Scientist: What does the binder cover on this target, the DUF7674 domain-containing protein from Bacillota?

Colleague: A mostly helical surface, rich in acidic side chains but broken up by aromatic and small residues. The binder is a 72-residue minibinder, and its first and third helices do the touching. Both the structures and the binding effects here come from computation; none of it was measured.

Scientist: Then I need both chains before we talk about positions.

Target sequence: MTSKELNKQLIYEFPKLKDAYTDEVSWQEGDDTGSHTVYGDVFTPHIRKTIENKDDEEIAKIFSYIENTLNMEDEYADEVISFSVLESIAELLKGEQWTDKFIKDRTKKILIEIG

Starting binder sequence: LARFAKRLAEAFRDVDDEEELRIFLRLLRAYLEAVAKGDRKAAKRTKRKLLDQAEEIKEKKKKKEKKKKKKQ

In silico complex, binder last:
Amino acid sequence: MTSKELNKQLIYEFPKLKDAYTDEVSWQEGDDTGSHTVYGDVFTPHIRKTIENKDDEEIAKIFSYIENTLNMEDEYADEVISFSVLESIAELLKGEQWTDKFIKDRTKKILIEIG
Amino acid sequence: LARFAKRLAEAFRDVDDEEELRIFLRLLRAYLEAVAKGDRKAAKRTKRKLLDQAEEIKEKKKKKEKKKKKKQ
């Protein structure tokens, strides 16, 4: 998958991130901004806020999206999720045991590898 | 760390353009400086930009190899 496709997929599933996405990419490469940057600087802050607010419904959607993306078995998407999302939130998740029931198989495997 | 270092090594092997190399090394320097300063926010941002540049290098190599095969 390309960065444009992976970024478009994110905003399609999370339309509320459109304004944050636009703000983030406007000072960079615009719609050519890489997915490590977009997922790390747009998606991950949303995940942190969702955990902070203890929003069970939104966190379930977030982990479903992450697992569905990993299920594509795309090397680039896998690296983006692993490096720019899961590595960034792994420490936070250790302190938030209530999230464990929403974490699916492929995501859990990566989080174990991260430690 | 080991997975990240491996990805960077692959980018170094794949780069064949002086401008790409300059961009990659500039980002690597920025990342290392952020780590040395303990600036976690800058380190995360520069790591992401470095990984994005590594993907551009990989994709450029794939396109060149595809064009070479068509000419043969």
């Amino acid at each position: 998958m390309t960065s444009k496709e992976l970024n478009k997929q994110l905003i399609y599933e999370f339309p509320k991130l459109k304004d944050a996405y636009t703000d983030e990419v406007s000072w960079q490469e615009g719609d050519d901004t890489g997915s490590h940057t977009v997922y790390g600087d747009v998606f991950t802050p949303h995940i942190r806020k969702t955990i902070e607010n203890k929003d069970d419904e939104e966190i379930a959607k977030i982990f479903s999206y992450i697992e569905n993306t990993l299920n594509m078995e795309d090397e680039y998407a896998d690296e983006v999720i692993s490096f720019s999302v899961l590595e960034s939130i792994a420490e936070l998740l250790k302190g938030e045991q209530w999230t464990d029931k929403f974490i699916k198989d492929r995501t859990k495997k990566i989080l174990i590898e991260i430690g | 760390l080991a997975r990240f270092a491996k990805r960077l090594a692959e980018a170094f092997r794949d780069v064949d353009d002086e401008e790409e190399l300059r961009i990659f090394l500039r980002l690597l320097r920025a990342y290392l400086e952020a780590v040395a300063k303990g600036d976690r926010k800058a380190a995360k941002r520069t790591k992401r930009k470095l990984l994005d540049q590594a993907e551009e290098i990989k994709e450029k190599k794939k396109k060149k190899e595809k064009k070479k095969k068509k000419k043969q």

Colleague: In the starting model, the binder's helix 1 lies near F83, E79 and S82 of the target. Its R3 hydrogen-bonds to S82, and its R7 pairs with E79. Helix 3 does more: binder R45 pairs with target E24 and D41, K47 with E87, K49 with E29 and K58 with E75. Binder L51 and D52 sit around target H36.

Scientist: Trial 1 is F to L at position 4, in helix 1. What happens?

Colleague: Predicted affinity hardly moves, so the working design stays as it was. F4 rests against target F83, and L4 does the same. Both side chains are greasy, which probably explains why the swap is tolerated.

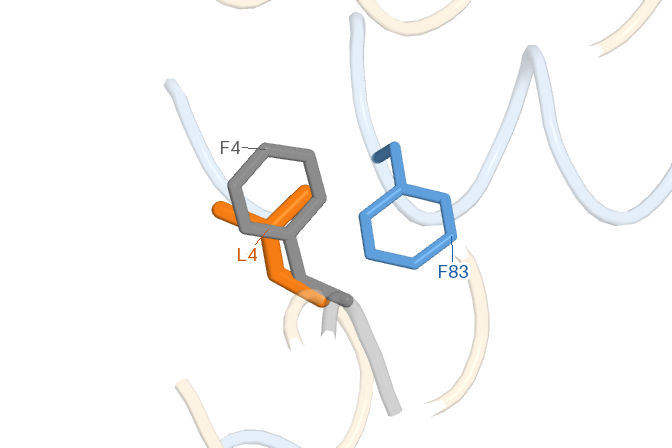
F to L at position 4 of the binder, with the old side chain in gray, the new one in orange and target F83 in blue. Only one of the repeated predictions is pictured each time, with dashes for its possible hydrogen bonds; only those that persist from model to model count as bonds in the text.

Scientist: Trial 2 pairs R to Y at position 48 with D to Q at position 52, both in helix 3.

Colleague: Computed binding is about level, and neither mutation is kept. R48 pairs with target D41 and hydrogen-bonds to S88; Y48 gives those up but touches H36, T37, G40, D41 and S84. Q52 loses D52's hydrogen bonds to T37 and gains one to Y76. Binder R45 also loses its salt bridges. The wider aromatic contact may offset the lost charge pairing.

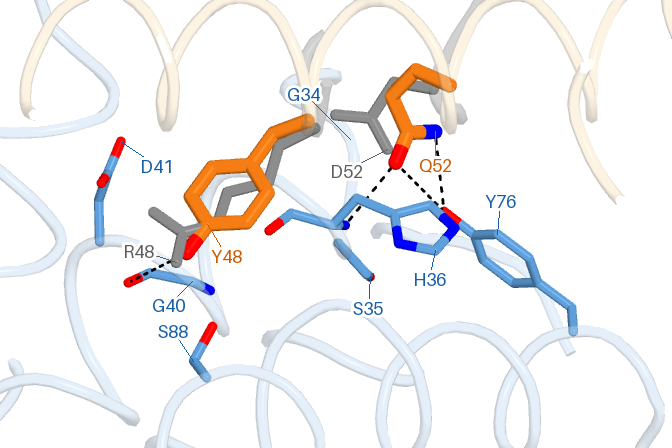
R to Y at position 48 and D to Q at position 52 of the binder, near target H36, G40, D41, Y76 and S88.

Scientist: Trial 3 stays in helix 3: K to E at position 44 and E to H at position 55.

Colleague: The pair is predicted to stabilize the complex, and both mutations are carried forward. K44 sits near target R48, positive beside positive. E55 touches Y76 but lies close to E79, negative beside negative. E44 makes no steady contact, while H55 keeps Y76. Relief from two like-charge clashes is a likely reason, though the trial can't say which mutation matters more. Not every contact improves: binder R48 loses its hydrogen bonds to G40 and S88.

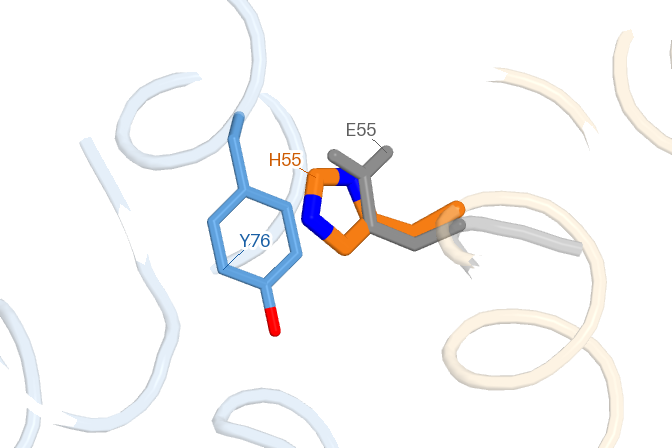
E to H at position 55 of the binder, beside target Y76.

Scientist: With E44 and H55 in place, trial 4 is V to A at position 15, in a loop.

Colleague: It ranks worse, and V15 stays. Neither side chain touches the target. Elsewhere, binder R3 loses its hydrogen bond to S82, yet binder R48 regains the two it had lost. The contacts don't settle why the smaller side chain costs anything.

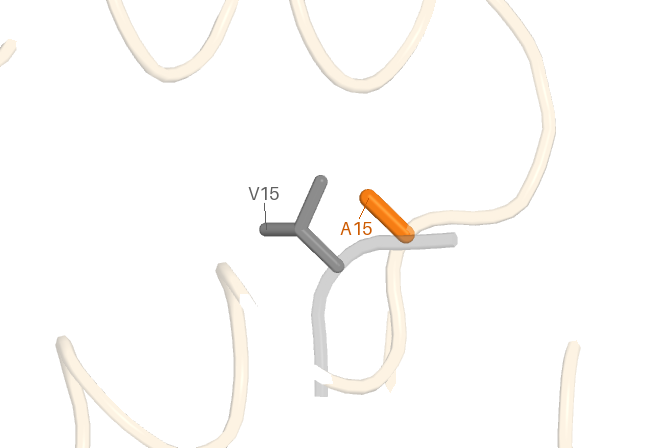
V to A at position 15 of the binder, with no target residue close enough to be drawn.

Scientist: Trial 5 combines R to G at position 7, in helix 1, with D to S at position 52.

Colleague: Predicted binding is far weaker, so both are dropped. R7 had paired with target E79, and D52 had packed on G34 and H36 while hydrogen-bonding to H36 and T37. For G7 and S52 the model gives no placement it can stand behind, so their new contacts can't be read. Glycine has no side chain to replace the arginine's charge, which may be part of the loss, but S52 came along too.

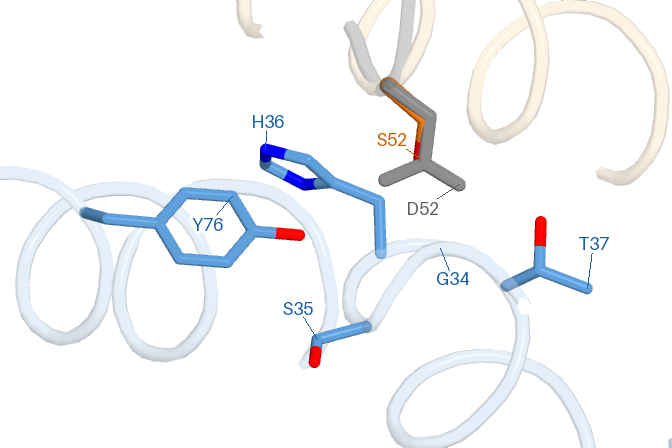
D to S at position 52 of the binder, near target G34, S35, H36, T37 and Y76.

Scientist: Trial 6 returns to position 48 with R to F, alongside K to G at position 70, near the end of helix 3.

Colleague: Computed binding goes up, and the working design now carries F48 and G70. The old R48 packs on target H36, T37 and G40 and pairs with D41. F48 gives up that salt bridge, keeps the packing and adds contact with D41 and S84. Meanwhile binder E44 now pairs with target R48, and K58 reaches E79 as well. Position 70 touches nothing in either form. The broad aromatic side chain plausibly suits this patch, but the two mutations arrived together.

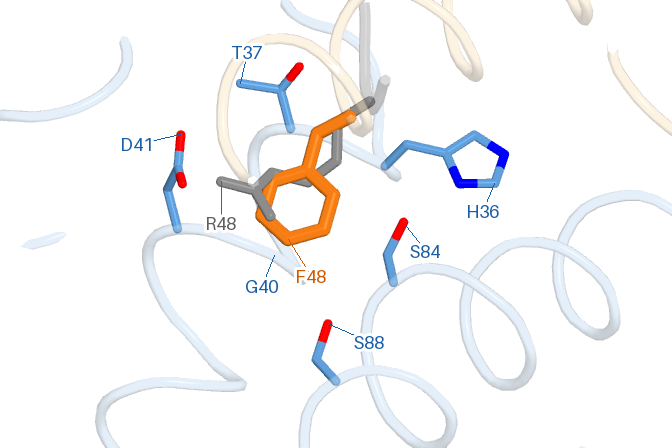
R to F at position 48 of the binder, near target H36, T37, G40, D41, S84 and S88.

Scientist: Next, trial 7: R to A at position 3, in helix 1, and E to R at position 44.

Colleague: This pair is predicted to destabilize the complex, so R3 and E44 remain. R3 hydrogen-bonds to target S82, pairs with E87 and packs on F83 and I114; A3 keeps only F83. E44 loses its salt bridge with target R48 when it becomes arginine. Both changes remove a favorable charge pair, a fair guess at the cause, with the blame undivided.

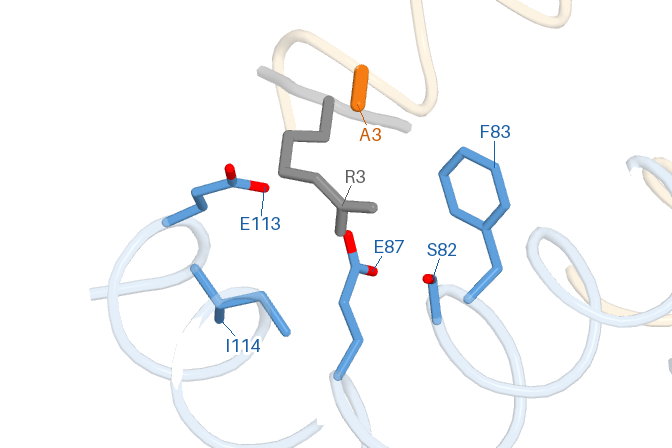
R to A at position 3 of the binder, near target S82, F83, E87, E113 and I114.

Scientist: Trial 8 is A to S at position 2, in the loop before helix 1.

Colleague: It ranks better, and S2 joins the working design. Neither alanine nor serine makes a steady contact with the target, and no other contact changes. The gain is in the prediction, but the interface offers no explanation.

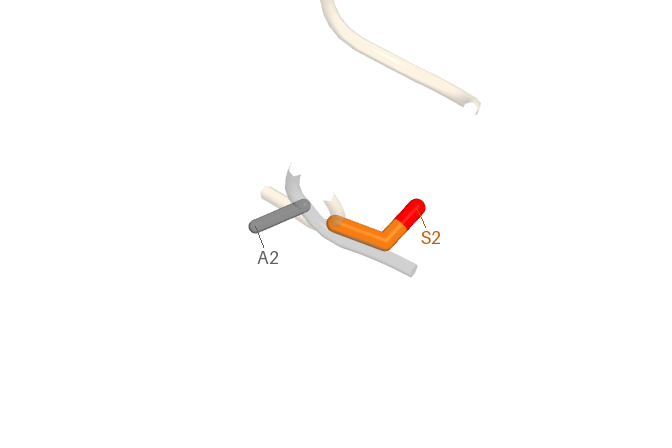
A to S at position 2 of the binder, with no target residue close enough to be drawn.

Scientist: Trial 9 joins R to I at position 7 with K to Q at position 62, far along helix 3.

Colleague: Predicted affinity falls, and neither is kept. I7 still packs on target E79 and F83 but can't form R7's salt bridge with E79. Q62 loses K62's salt bridge with E75. Some new contacts appear, including binder R3 with D78, but they don't make up the difference. Losing two positive charges against an acidic surface is a reasonable suspect.

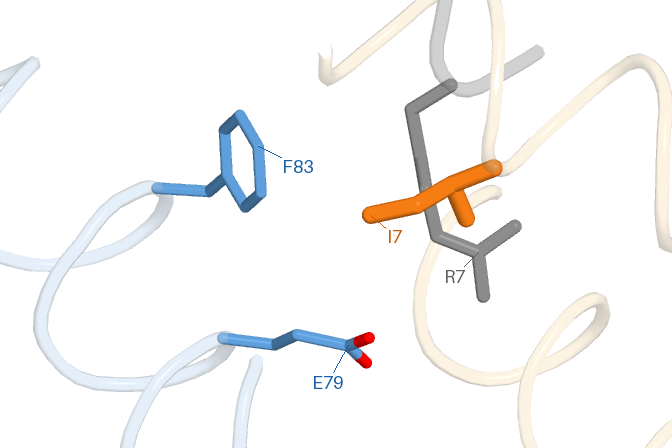
R to I at position 7 of the binder, beside target E79 and F83.

Scientist: Trial 10 tests position 3 alone: R to I.

Colleague: The complex is predicted to be far less stable, so R3 stays. I3 still packs on target F83, but the hydrogen bond to S82, the salt bridge with E87 and the contact with I114 all go. Binder K62 also loses its pairing with E75. Isoleucine is greasy and uncharged, so it probably can't stand in for arginine beside an acidic residue.

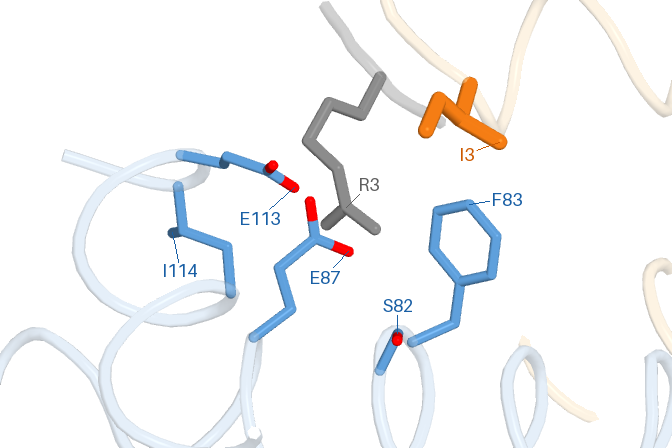
R to I at position 3 of the binder, near target S82, F83, E87, E113 and I114.

Scientist: Trial 11 puts the original residue back at position 48: F to R, by itself.

Colleague: That ranks worse, so F48 stays. R48 recovers its salt bridge with target D41 and a hydrogen bond to the backbone of G40, yet loses the packing on D41 and S84. Binder E44 also loses its pairing with target R48. With only one mutation here, phenylalanine is favored over arginine in this background. One possible cause is that a second positive charge near target R48 is unwelcome.

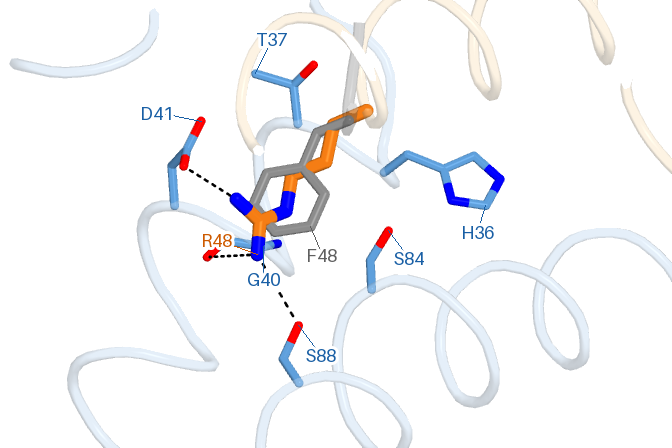
F to R at position 48 of the binder, near target H36, T37, G40, D41, S84 and S88.

Scientist: And trial 12, F to M at the same position?

Colleague: Predicted binding is weaker, and M48 is set aside. Methionine touches only H36 and S84 of the target, where phenylalanine also reaches T37, G40 and D41. The E44 pairing with target R48 disappears again. Methionine is greasy too but has no aromatic ring, so greasiness alone seems not to be enough.

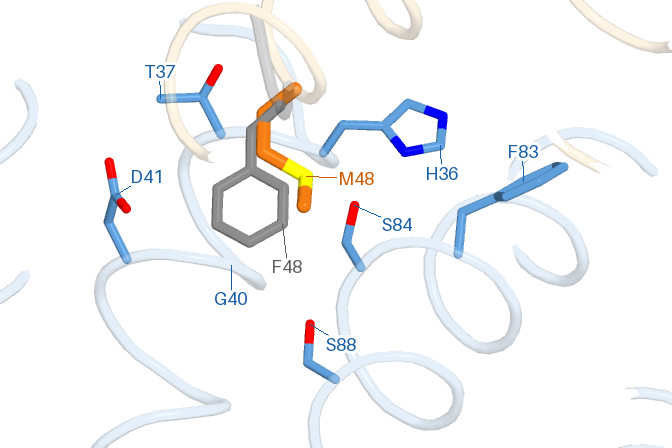
F to M at position 48 of the binder, near target H36, T37, G40, D41, F83, S84 and S88.

Scientist: Trial 13 has D to Q at position 52 and K to P at position 58, both in helix 3.

Colleague: Computed binding goes down sharply, and the working design is unchanged. Q52 holds on to G34 and H36 and gains a hydrogen bond to Y76, but loses those to T37. P58 has no steady contact, so K58's salt bridge with target E75 is gone. Binder R45 loses its link to E24 as well. The missing positive charge at 58 may well contribute, though the trial doesn't separate the two.

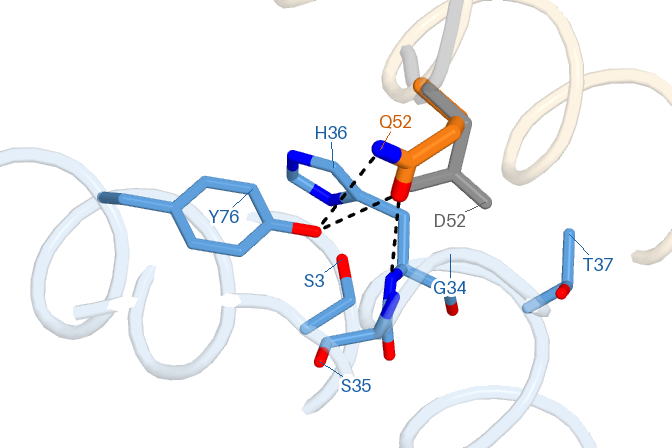
D to Q at position 52 of the binder, near target S3, G34, S35, H36, T37 and Y76.

Scientist: Trial 14 is E to K at position 44 with K to V at position 58.

Colleague: It ranks far worse, and both are rejected. K44 puts a positive charge back beside target R48, where E44 had formed a salt bridge. V58 makes no steady contact, so the pairing with target E75 is lost again. Binder R3 also loses its salt bridge with E87. Charge is the likely common thread, but the shares are unknown.

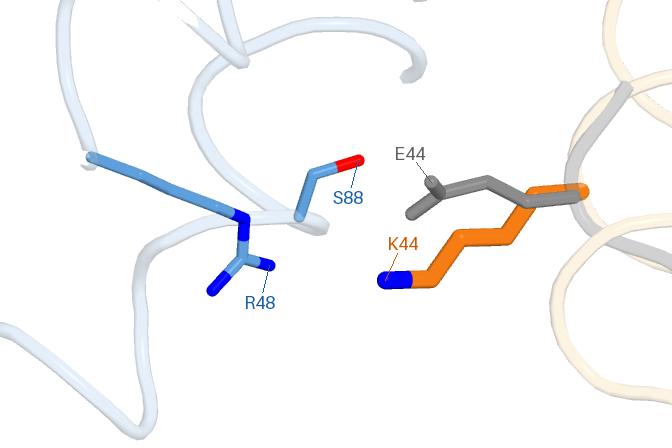
E to K at position 44 of the binder, near target R48 and S88.

Scientist: Trial 15 takes F to H at position 48 and K to A at position 49.

Colleague: Predicted affinity stays about where it was, so neither is adopted. H48 packs on target H36, G40 and S84 and hydrogen-bonds to D41. A49 drops K49's hydrogen bond to Q28 and salt bridge with E29, leaving only a faint contact with T37. Histidine is aromatic as well, which may help it stand in for phenylalanine. The result also hints that K49 is less critical than its contacts suggest, unless H48 is compensating.

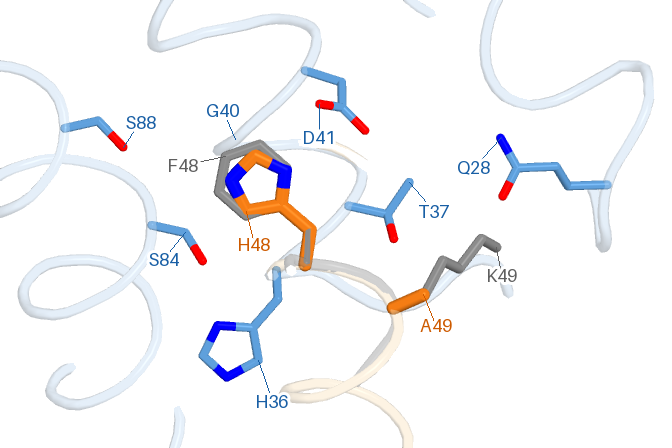
F to H at position 48 and K to A at position 49 of the binder, near target Q28, H36, T37, G40, D41, S84 and S88.

Scientist: Trial 16 goes back to position 3, with R to E.

Colleague: The mutation is predicted to destabilize the complex, and R3 stays. E3 keeps F83 of the target but loses S82, E87 and I114. A negative side chain near acidic E87 is probably unfavorable. Still, isoleucine ranked far worse here and glutamate only worse, an order the contacts don't explain.

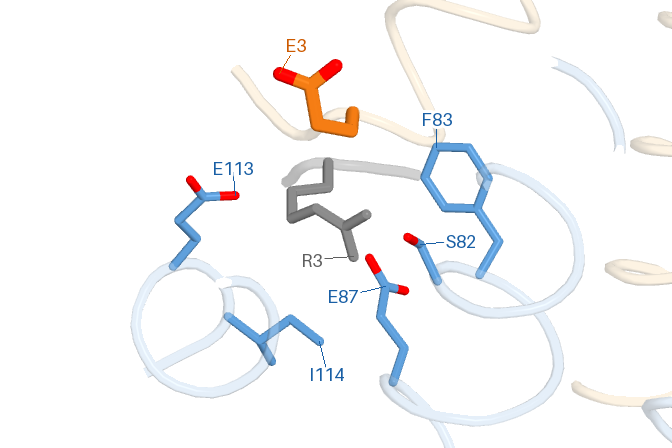
R to E at position 3 of the binder, near target S82, F83, E87, E113 and I114.

Scientist: Trial 17 changes F to L at position 48 and D to F at position 52.

Colleague: Predicted binding is much weaker, and both are discarded. F48 had covered target H36, T37, G40, D41 and S84, and D52 had hydrogen-bonded to H36 and T37. The model can't place L48 or F52 reliably, so there are no new contacts to judge. F52 lacks the charge and polarity of D52, which may matter, but L48 could be just as responsible.

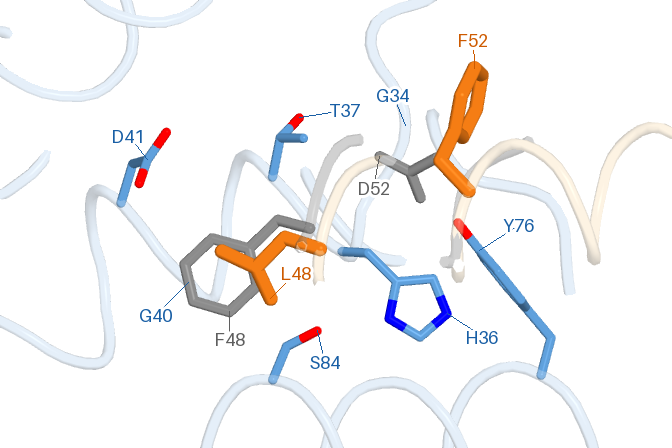
F to L at position 48 and D to F at position 52 of the binder, near target G34, H36, T37, G40, D41, Y76 and S84.

Scientist: Trial 18 is L to I at position 8, in helix 1, and E to Q at position 20, in helix 2.

Colleague: The ranking is essentially unchanged, and the working design keeps L8 and E20. None of the four side chains has a steady contact with the target. Swapping one greasy residue for another of the same size is mild, and position 20 lies away from the interface.

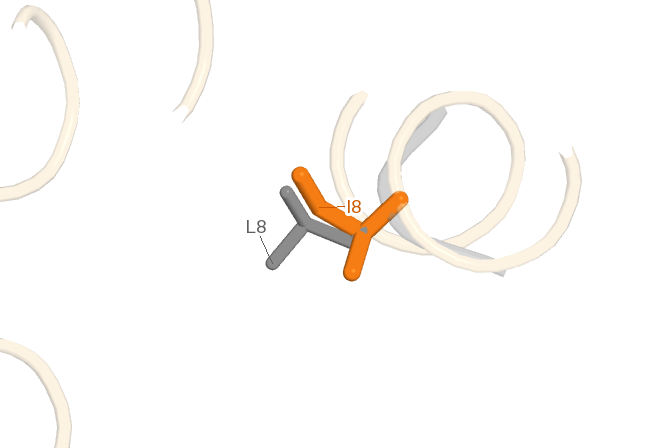
L to I at position 8 of the binder, with no target residue close enough to be drawn.

Scientist: So which design comes out on top?

Colleague: The one completed by A to S at position 2. It also carries K to E at 44, R to F at 48, E to H at 55 and K to G at 70, and it ranks far better than the start.

Final binder sequence: LSRFAKRLAEAFRDVDDEEELRIFLRLLRAYLEAVAKGDRKAAERTKFKLLDQAHEIKEKKKKKEKKKKGKQ

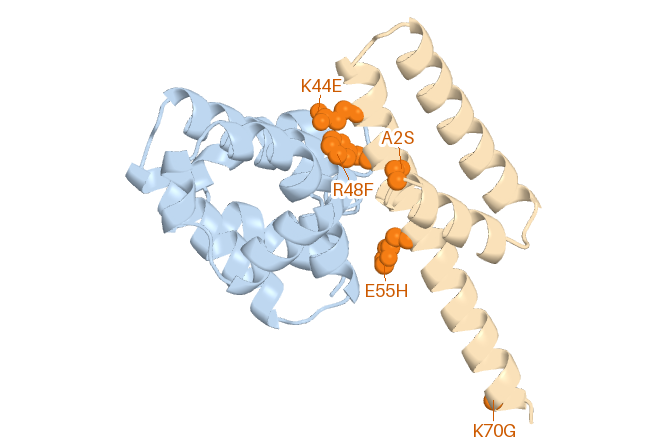
The whole final complex, with the target in pale blue, the binder in pale orange and the side chains that differ from the start as orange spheres.

Scientist: What does this target want from a binder?

Colleague: The predictions favor positive side chains facing its acidic residues. Position 3 is the clearest case: arginine meets S82 and E87 of the target, and isoleucine or glutamate alone each ranks worse. Arginine at 7 and lysine at 58 and 62 fit the same pattern, facing E79 and E75, but they were only changed alongside other residues. Binder R45 and K47 also pair with acidic residues and were never tested.

Scientist: Is more positive charge always better, then?

Colleague: No. Near target R48, the predictions lean toward glutamate at position 44; lysine or arginine there never came out ahead, though always with a partner mutation. At 55, histidine keeps Y76 without placing a negative charge by E79, again seen only in a pair.

Scientist: And position 48?

Colleague: It favors a broad aromatic. Phenylalanine beats arginine and methionine in single swaps, and histidine holds level alongside a second mutation. At 52, aspartate is the safe choice: no replacement improved the ranking, but none was tested alone.

Scientist: What should a designer avoid?

Colleague: Removing the charge at position 3, placing positive charge beside target R48, and trading the aromatic at 48 for a flexible greasy chain. Position 4 accepts leucine. Positions 2 and 15 are a caution: both shift the prediction without touching the target, so contacts alone don't tell the whole story.